# Designing a nanobody against UbiT

The target is ubiquinone biosynthesis accessory factor UbiT: MLLSSPRTLLPKLPLTLVKPVRHMPFGLQSLVLKRVLKAAFKSALDQGDMDFLKQRWLKIEISDADINWFFSCGPRNEILMQKDAQTDVCIRGSLRSFILLAAQKEDPDTLFFQRDLVIEGDTDLGLEIKNLMDSLDLDDLPPELLFAVRSAAEYVTVFS

The starting nanobody, numbered sequentially along its chain: QVQLVESGGGLVQAGGSLRLSCAASGRTDNIFEMAWFRQAPGKEREFVAAVSVLVPPLYADSVKGRFTISRDNAKNTVFLQMNSLKPEDTAVYYCAASSAFTNPEDPDSYDYWGQGTQVTVSS

Modelled complex:
């Protein structure tokens, strides 16, 4: 019973919730994540701020969850996702690091300088990705997503 | 593979200046960071300065205002202009490069290292 061992599971709850995702069929992962990312990056997509990804592939590697996601931007400014792709630029880090980044609980530069995030690959793409992260506005998120991201960030801050 | 060759070291009197160069060859189009480290006899290698694609240059507190790091992207060369040199600056200076952007002050962030150039500052 989950509630019978809450103290044992609390420090690792985010990983416990995320690790099963790697076992889901890719089609389900893609459906859900594309909708979330479309909502989160709606303004950037509408303004053409993600055009640098067209015909290029970004790998997101969440190393402690064994999750590898490959994203691109399509000709109609839609999020593209594939099970595997040639990687032009990679962002790698822990689940904790990505949660803190998404919730803006840490400045991206701080996360990189602490080795909590790493960028490698094409340096021009790396710069564009960095600029996109620096420009992210949480106020553009749907309220339910913003609540989920902030709740996860509070949890990892308390139990990290 | 990236190869780094330092030059410009030598003997100089205190208060003097030297300019170190580090020429990078090989695949340099994915290098995010280049840096200078130094190591005096019997001491650990310490960070001096870094230049990055993504952030402004960073300096160790002990050299701020005296040293300037710069990069000539056309020639894949990094320079360290060292002014107002002190005997405490005496060390072997190493050039380093990284194919990833992460902590620029940590030597473990760097994949490639030069063989070093001696700088000796006499009092």
């Amino acid at each position: 019973m989950l509630l019978s061992s809450p103290r044992t599971l609390l420090p690792k709850l985010p990983l416990t919730l995320v690790k099963p995702v790697r076992h889901m069929p890719f089609g389900l992962q893609s459906l859900v994540l594309k909708r979330v990312l479309k909502a989160a990056f709606k303004s950037a997509l509408d303004q053409g701020d993600m055009d640098f990804l067209k015909q290029r592939w970004l790998k997101i590697e969440i190393s402690d969850a064994d999750i590898n996601w490959f994203f691109s931007c399509g000709p109609r400014n839609e999020i593209l996702m594939q099970k595997d792709a040639q990687t032009d630029v990679c962002i790698r880090g822990s689940l904790r690091s990505f949660i803190l980044l998404a919730a803006q609980k840490e400045d991206p530069d701080t996360l990189f300088f602490q080795r909590d995030l790493v960028i490698e690959g094409d340096t021009d793409l790396g710069l564009e990705i960095k600029n996109l992260m620096d420009s992210l506005d949480l106020d553009d998120l749907p309220p339910e997503l913003l609540f989920a991201v902030r709740s996860a960030a509070e949890y990892v801050t308390v139990f990290s | 593979q990236v190869q780094l060759v330092e030059s410009g070291g030598g003997l100089v009197q205190a208060g003097g200046s030297l300019r170190l160069s580090c020429a990078a060859s090989g695949r340099t189009d994915n290098i995010f960071e280049m840096a200078w480290f130094r190591q005096a006899p019997g001491k650990e290698r310490e960070f001096v300065a870094a230049v990055s694609v993504l952030v402004p240059p960073l300096y160790a507190d002990s050299v701020k205002g005296r040293f300037t790091i710069s990069r000539d992207n056309a020639k894949n060369t990094v320079f360290l202009q060292m002014n107002s040199l002190k005997p405490e600056d005496t060390a072997v200076y190493y050039c380093a490069a990284s194919s990833a952007f992460t902590n620029p002050e940590d030597p473990d962030s760097y994949d490639y290292w030069g063989q070093g150039t001696q700088v000796t500052v006499s009092s």

All structures and outcomes here are model-based predictions, and none has been tested experimentally.

## Candidate 1

The binder's N103, in CDR3, hydrogen-bonds to the backbone of target F112 and F113 and rests against F113. Does N103→F improve binding?

No, predicted binding is worse. Phenylalanine lies against target R115 instead, and the binder's T102 and S109 also lose hydrogen bonds. Losing these polar anchors probably outweighs the added hydrophobic surface.

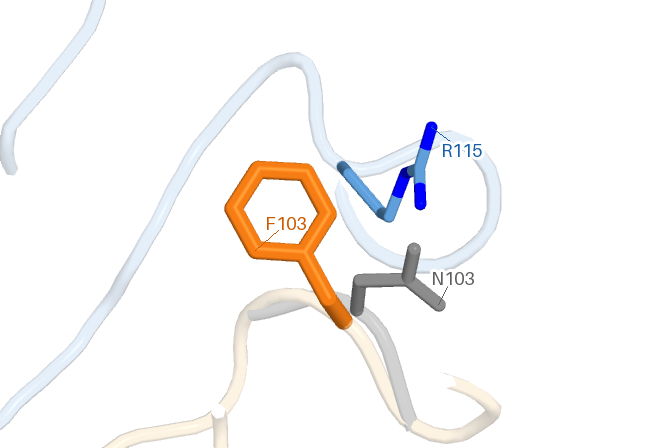
N103→F near target R115, with the old binder laid onto the new pose; the old side chain is gray, the new one orange and the target blue. Each close-up shows one of several predicted models, with close polar atoms joined by dashes; the description keeps to bonds found in a majority of the models.

## Candidate 2

The binder's F101, in CDR3, contacts target F112 and F113 and makes a backbone hydrogen bond with I119. True or false: F101→L would outperform the running best.

False, the two are predicted to tie. Leucine keeps that bond and touches target F112, R115 and I119, while the binder's T102 and N103 each lose a hydrogen bond. Gains and losses may cancel. The starting design stays.

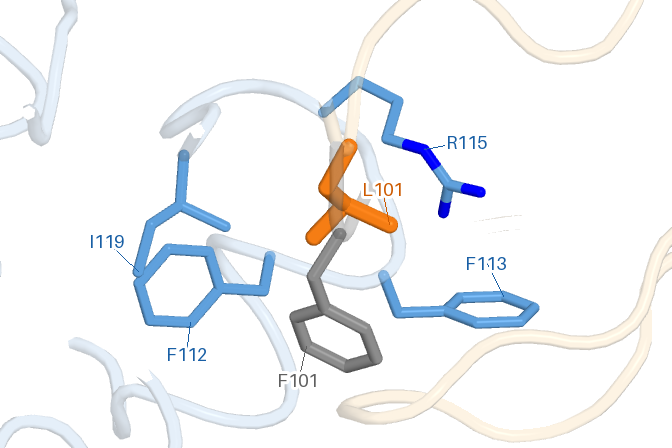
F101→L beside target F112, F113, R115 and I119.

## Candidate 3

The binder's F32, in CDR1, lies across target I119, E120, G121, T123 and G126. Weaker or stronger: the binder with F32→K?

Much weaker, by prediction, and no reliable bound arrangement emerges. A flexible, charged lysine probably cannot replace a flat ring on the surface these small glycines leave exposed, even with acidic residues nearby.

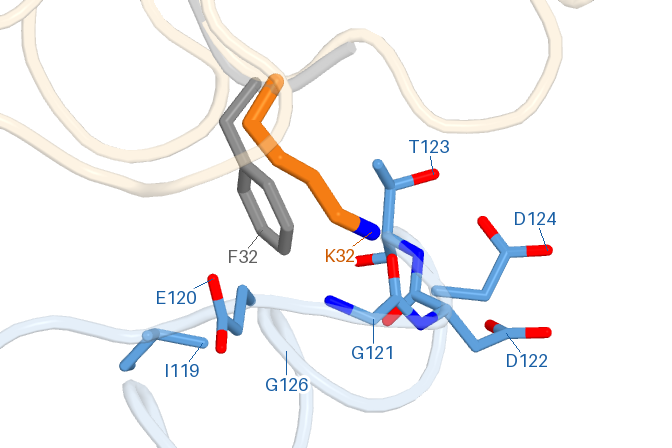
F32→K laid onto the earlier design's pose, near target I119 to D124 and G126.

## Candidate 4

In CDR1, the binder's D29 makes a backbone hydrogen bond to target T123, and F32 covers the patch around G121. Is the version with D29→R and F32→W a better binder than the running best?

Yes, it is predicted to be better, and it becomes the running best. Arginine keeps the T123 bond and forms a salt bridge with target D122, despite approaching the positive R56. Tryptophan covers the same patch and adds a hydrogen bond to the G121 backbone. Both look helpful, but their contributions cannot be separated.

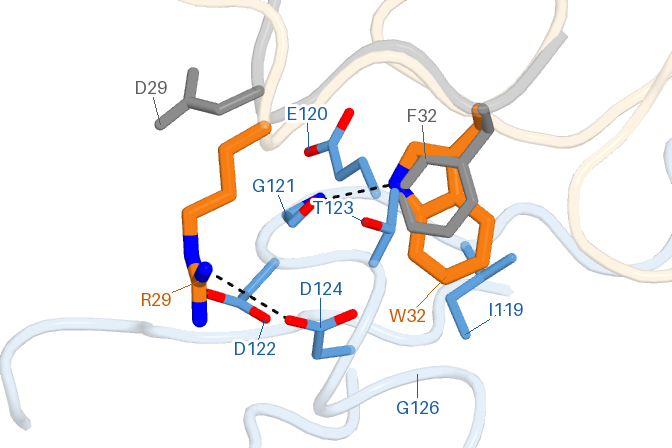
D29→R and F32→W beside target I119 to D124 and G126.

## Candidate 5

The binder's W32 hydrogen-bonds to target G121, while F101 contacts target F112, F113 and I119. Claim: W32→F with F101→Y binds better than the running best. Agree or disagree?

Disagree; the pair is predicted to bind worse. Phenylalanine covers the same patch but cannot make the G121 bond. Tyrosine gains a hydrogen bond to target D109 but no longer nestles against F113 and I119. Either change could be responsible.

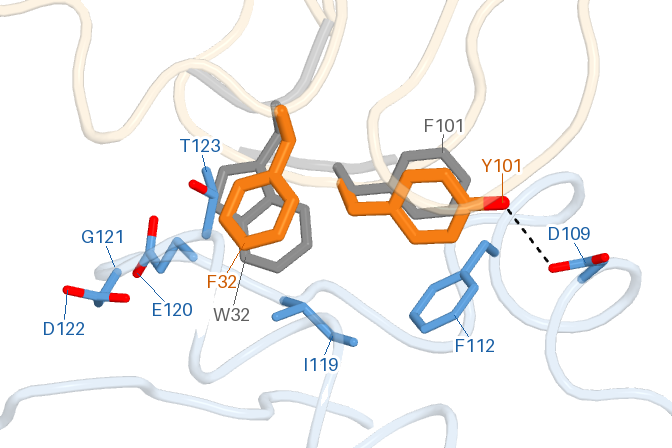
W32→F and F101→Y near target D109, F112 and I119 to T123.

## Candidate 6

The binder's F101 sits against target F112, F113 and I119, now with R29 and W32 present in CDR1. Does F101→L improve binding?

Yes, predicted binding improves, and this becomes the running best. Leucine touches target F112, R115 and I119 and keeps the backbone bond. The binder's E33 gains a salt bridge with target R115, and its L54 and V55 reach F112. The smaller side chain may let these neighbours settle closer. The same change was neutral in candidate 2, so its value appears to depend on context.

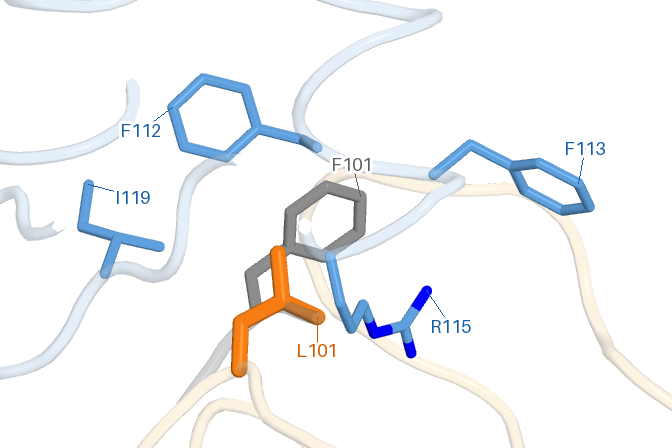
F101→L beside target F112, F113, R115 and I119.

## Candidate 7

The binder's S99, in CDR3, only grazes target E120 and G121. True or false: S99→Y would outperform the running best.

False, the prediction is about level. Tyrosine makes the same marginal contact, so its ring seems to find nothing useful to cover. S99 stays.

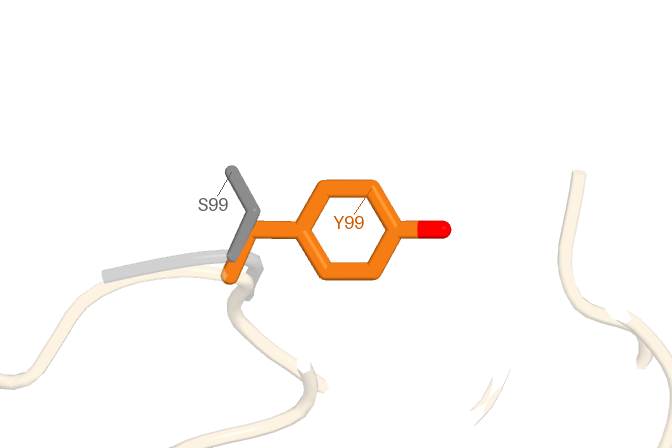
S99→Y, with no target residue close enough to be drawn.

## Candidate 8

The binder's V55, in CDR2, leans on target F112 and F113. Weaker or stronger: the binder with V55→G?

Weaker, according to the prediction. Glycine makes no lasting contact with the target. Removing the side chain probably uncovers part of these two hydrophobic rings and may also loosen the loop.

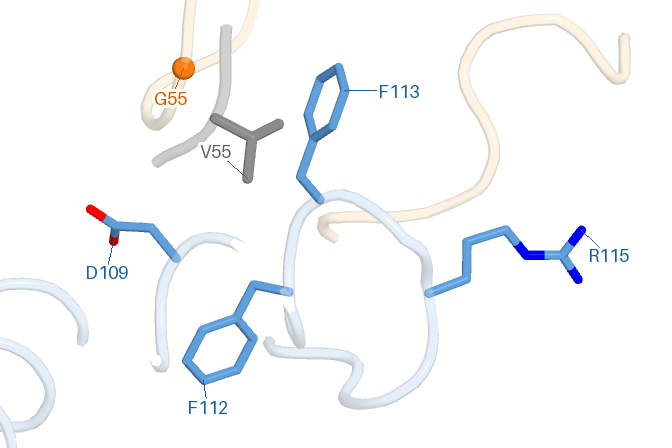
V55→G near target D109, F112, F113 and R115.

## Candidate 9

The binder's P104, in CDR3, rests against target R115. Is the P104→M version a better binder than the running best?

No, it is expected to be poorer. Methionine finds no stable contact. Although a few contacts appear elsewhere, two salt bridges disappear: binder E33 with target R115, and binder R29 with target D124. Proline's rigidity may help hold the loop in position.

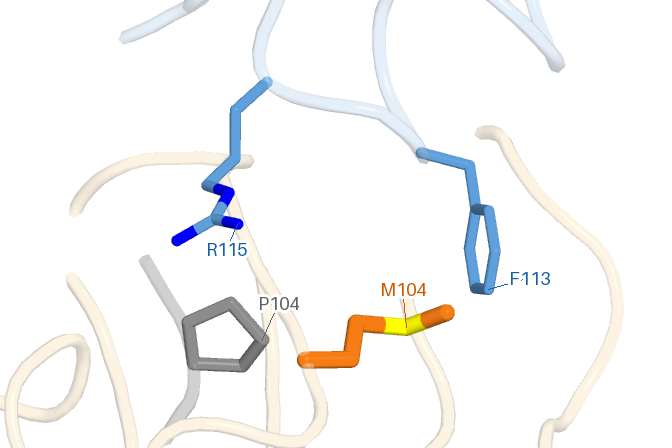
P104→M near target F113 and R115.

## Candidate 10

The binder's L101 fits among target F112, R115 and I119. Claim: L101→Y binds better than the running best. Agree or disagree?

Disagree; predicted binding is worse. Tyrosine keeps the backbone bond to target I119, but its ring lies against F112 and F113, and the binder's V55 loses touch with F112. With this CDR1, leucine has now beaten both aromatic residues, suggesting that a compact side chain fits better.

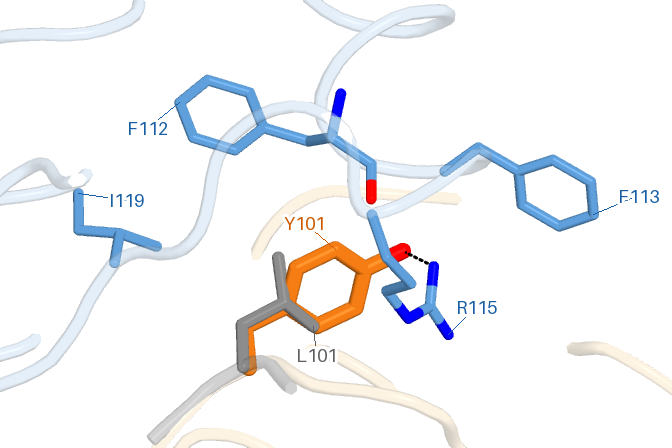
L101→Y beside target F112, F113, R115 and I119.

## Candidate 11

The binder's S99 sits at the fringe of the interface, brushing target E120 and G121. Does S99→A improve binding?

No, it is predicted to be roughly neutral. Alanine has the same faint contacts. Neither adding a ring nor removing the hydroxyl matters much, so this position seems to contribute little. The running best is unchanged.

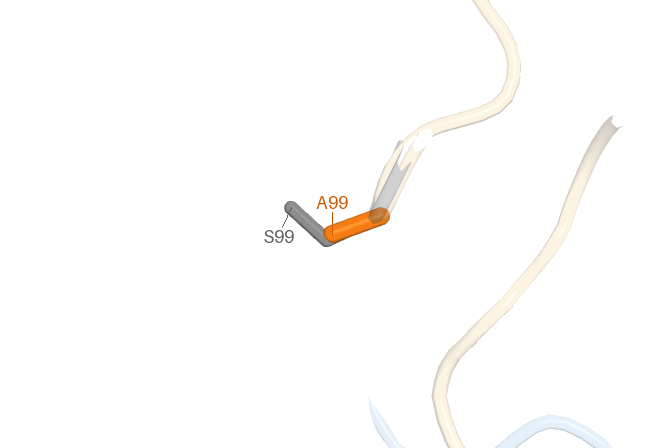
S99→A, with no target residue near enough to appear.

## Candidate 12

The binder's P104 lies against the positively charged target R115. True or false: P104→R would outperform the running best.

False, it is predicted to underperform. Arginine still touches R115 but brings two positive charges together. Repulsion may contribute, although uncharged methionine also lost, which points to the missing proline as a shared cause.

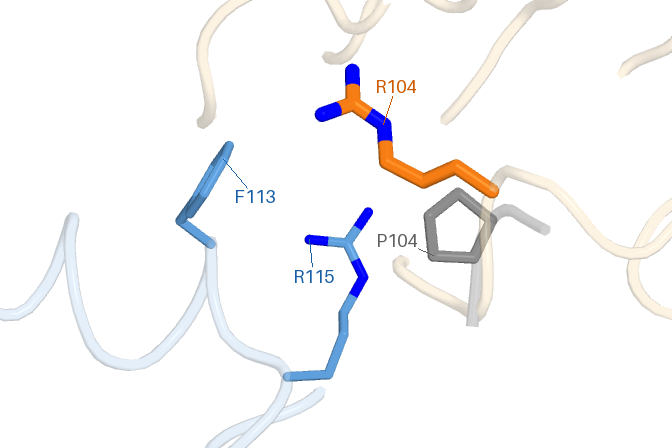
P104→R near target F113 and R115.

## Candidate 13

The binder's T102, in CDR3, now hydrogen-bonds through its backbone to target R115. Weaker or stronger: the binder with T102→R?

Stronger, as modelled, and it becomes the running best. Arginine keeps the same backbone bond and adds no clear interaction, so the contacts do not explain the gain. Longer-range attraction to acidic target residues such as E120 is one possibility.

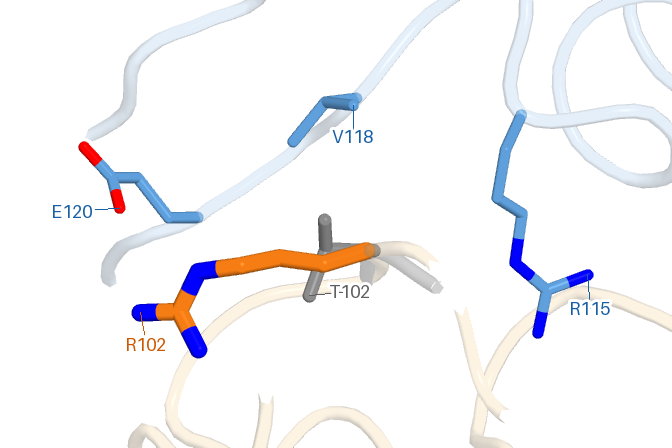
T102→R near target R115, V118 and E120.

## Candidate 14

The binder's W32 covers target I119, E120, T123 and G126 and hydrogen-bonds to the G121 backbone. Is the W32→Q version a better binder than the running best?

No, it is predicted to be far poorer, with no dependable placement on the target. Glutamine can donate a hydrogen bond but lacks a broad, flat face. Together with the lysine result, this suggests that the position needs an aromatic ring.

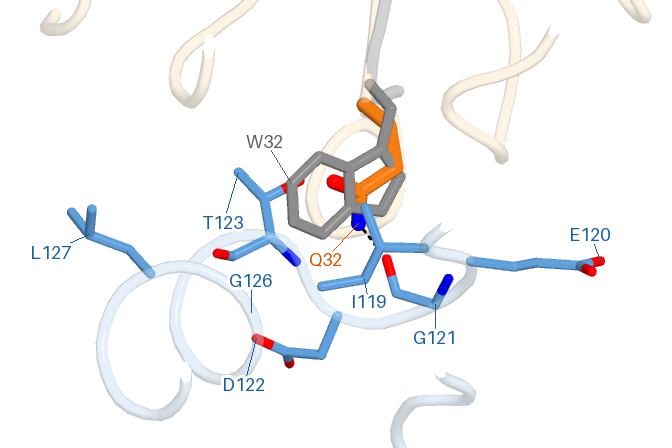
W32→Q near target I119 to T123, G126 and L127.

## Candidate 15

The binder's L101 touches two hydrophobic target residues, F112 and I119, as well as the positive R115. Claim: L101→E binds better than the running best. Agree or disagree?

Disagree; predicted binding is much worse. Glutamate keeps the I119 backbone bond and adds a backbone hydrogen bond to R115, but it forms no salt bridge and loses F112. Placing an unpaired charge in this largely hydrophobic site is probably costly.

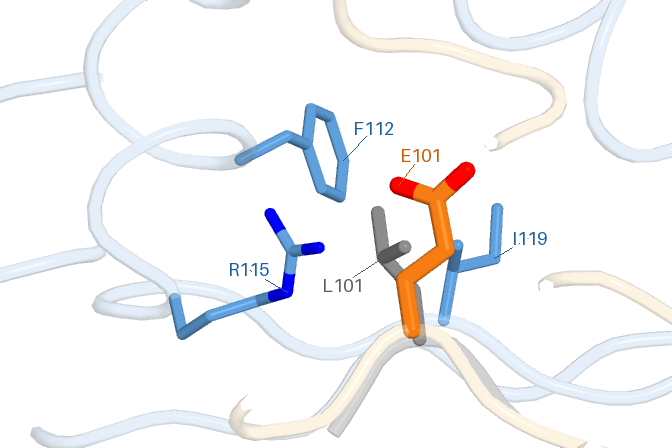
L101→E beside target F112, R115 and I119.

## Candidate 16

The binder's R29 forms salt bridges with target D122 and D124, while L101 contacts target F112, R115 and I119. Does R29→M with L101→I improve binding?

No, the pair makes predicted binding far worse. Methionine keeps the backbone bonds to target T123 but cannot form either salt bridge. Isoleucine, which branches closer to the backbone than leucine, loses target F112. The binder's P56 and A100 lose contacts too. The damage cannot be assigned to one change.

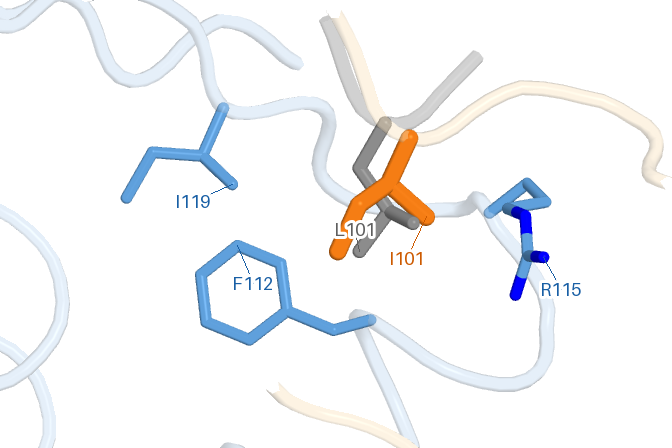
L101→I beside target F112, R115 and I119.

## Candidate 17

The binder's W32 hydrogen-bonds to target G121, and L101 sits among target F112, R115 and I119. True or false: W32→F with L101→F would outperform the running best.

False, it is predicted to fall far behind. Restoring both original phenylalanines removes the G121 bond and the contact between position 101 and target R115. The binder's L54 also shifts from target F112 to L127. Candidate 6 suggests that losing leucine accounts for some of the drop, but tryptophan's share is unknown.

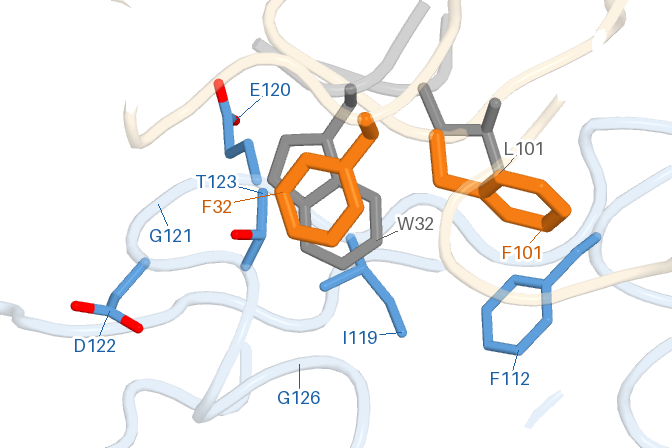
W32→F and L101→F near target F112, I119 to T123 and G126.

## Candidate 18

The binder's L54, in CDR2, rests against target F112 and K130. Weaker or stronger: the binder with L54→E?

Far weaker in the prediction, which yields no convincing complex. Glutamate could in principle pair with K130, but a charge beside F112 probably disrupts hydrophobic packing more than any pairing could repay.

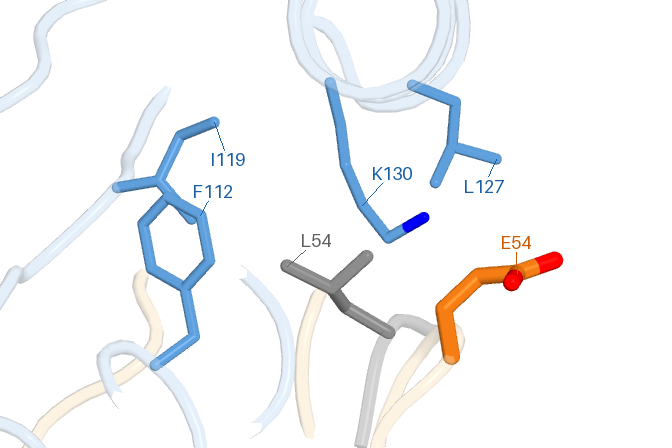
L54→E near target F112, I119, L127 and K130.

## What this target wants from a binder

The best design overall is candidate 13, which carries D29→R, F32→W, F101→L and T102→R. It is predicted to bind far better than the starting nanobody, and its interface is modelled with confidence.

Its sequence is: QVQLVESGGGLVQAGGSLRLSCAASGRTRNIWEMAWFRQAPGKEREFVAAVSVLVPPLYADSVKGRFTISRDNAKNTVFLQMNSLKPEDTAVYYCAASSALRNPEDPDSYDYWGQGTQVTVSS

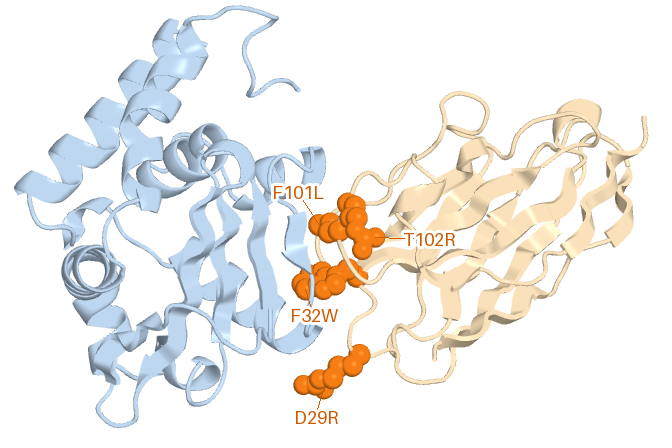
The whole final complex, with the target pale blue, the binder pale orange and side chains that differ from the start as orange spheres.

In CDR1, the predictions favor an aromatic residue at binder position 32, lying across target I119 to G126, and arginine at 29, facing target D122 and D124. Tryptophan at 32 adds a hydrogen bond to G121, although neither its advantage over phenylalanine nor the benefit of R29 is isolated.

Around target F112 and F113, they favor hydrophobic side chains: the binder's L54 and V55 in CDR2, and L101 in CDR3, whose backbone also pairs with target I119. Elsewhere in CDR3, they favor proline at 104, asparagine over phenylalanine at 103, and arginine at 102, whose benefit remains unexplained. Position 99 accepts serine, alanine or tyrosine about equally.

The changes to avoid, on these predictions, are lysine or glutamine at binder position 32, glutamate at 54 or 101, glycine at 55, and an aromatic ring at 101 once R29 and W32 are present. An opposite charge nearby on the target does not appear to justify giving up a well-fitted hydrophobic side chain.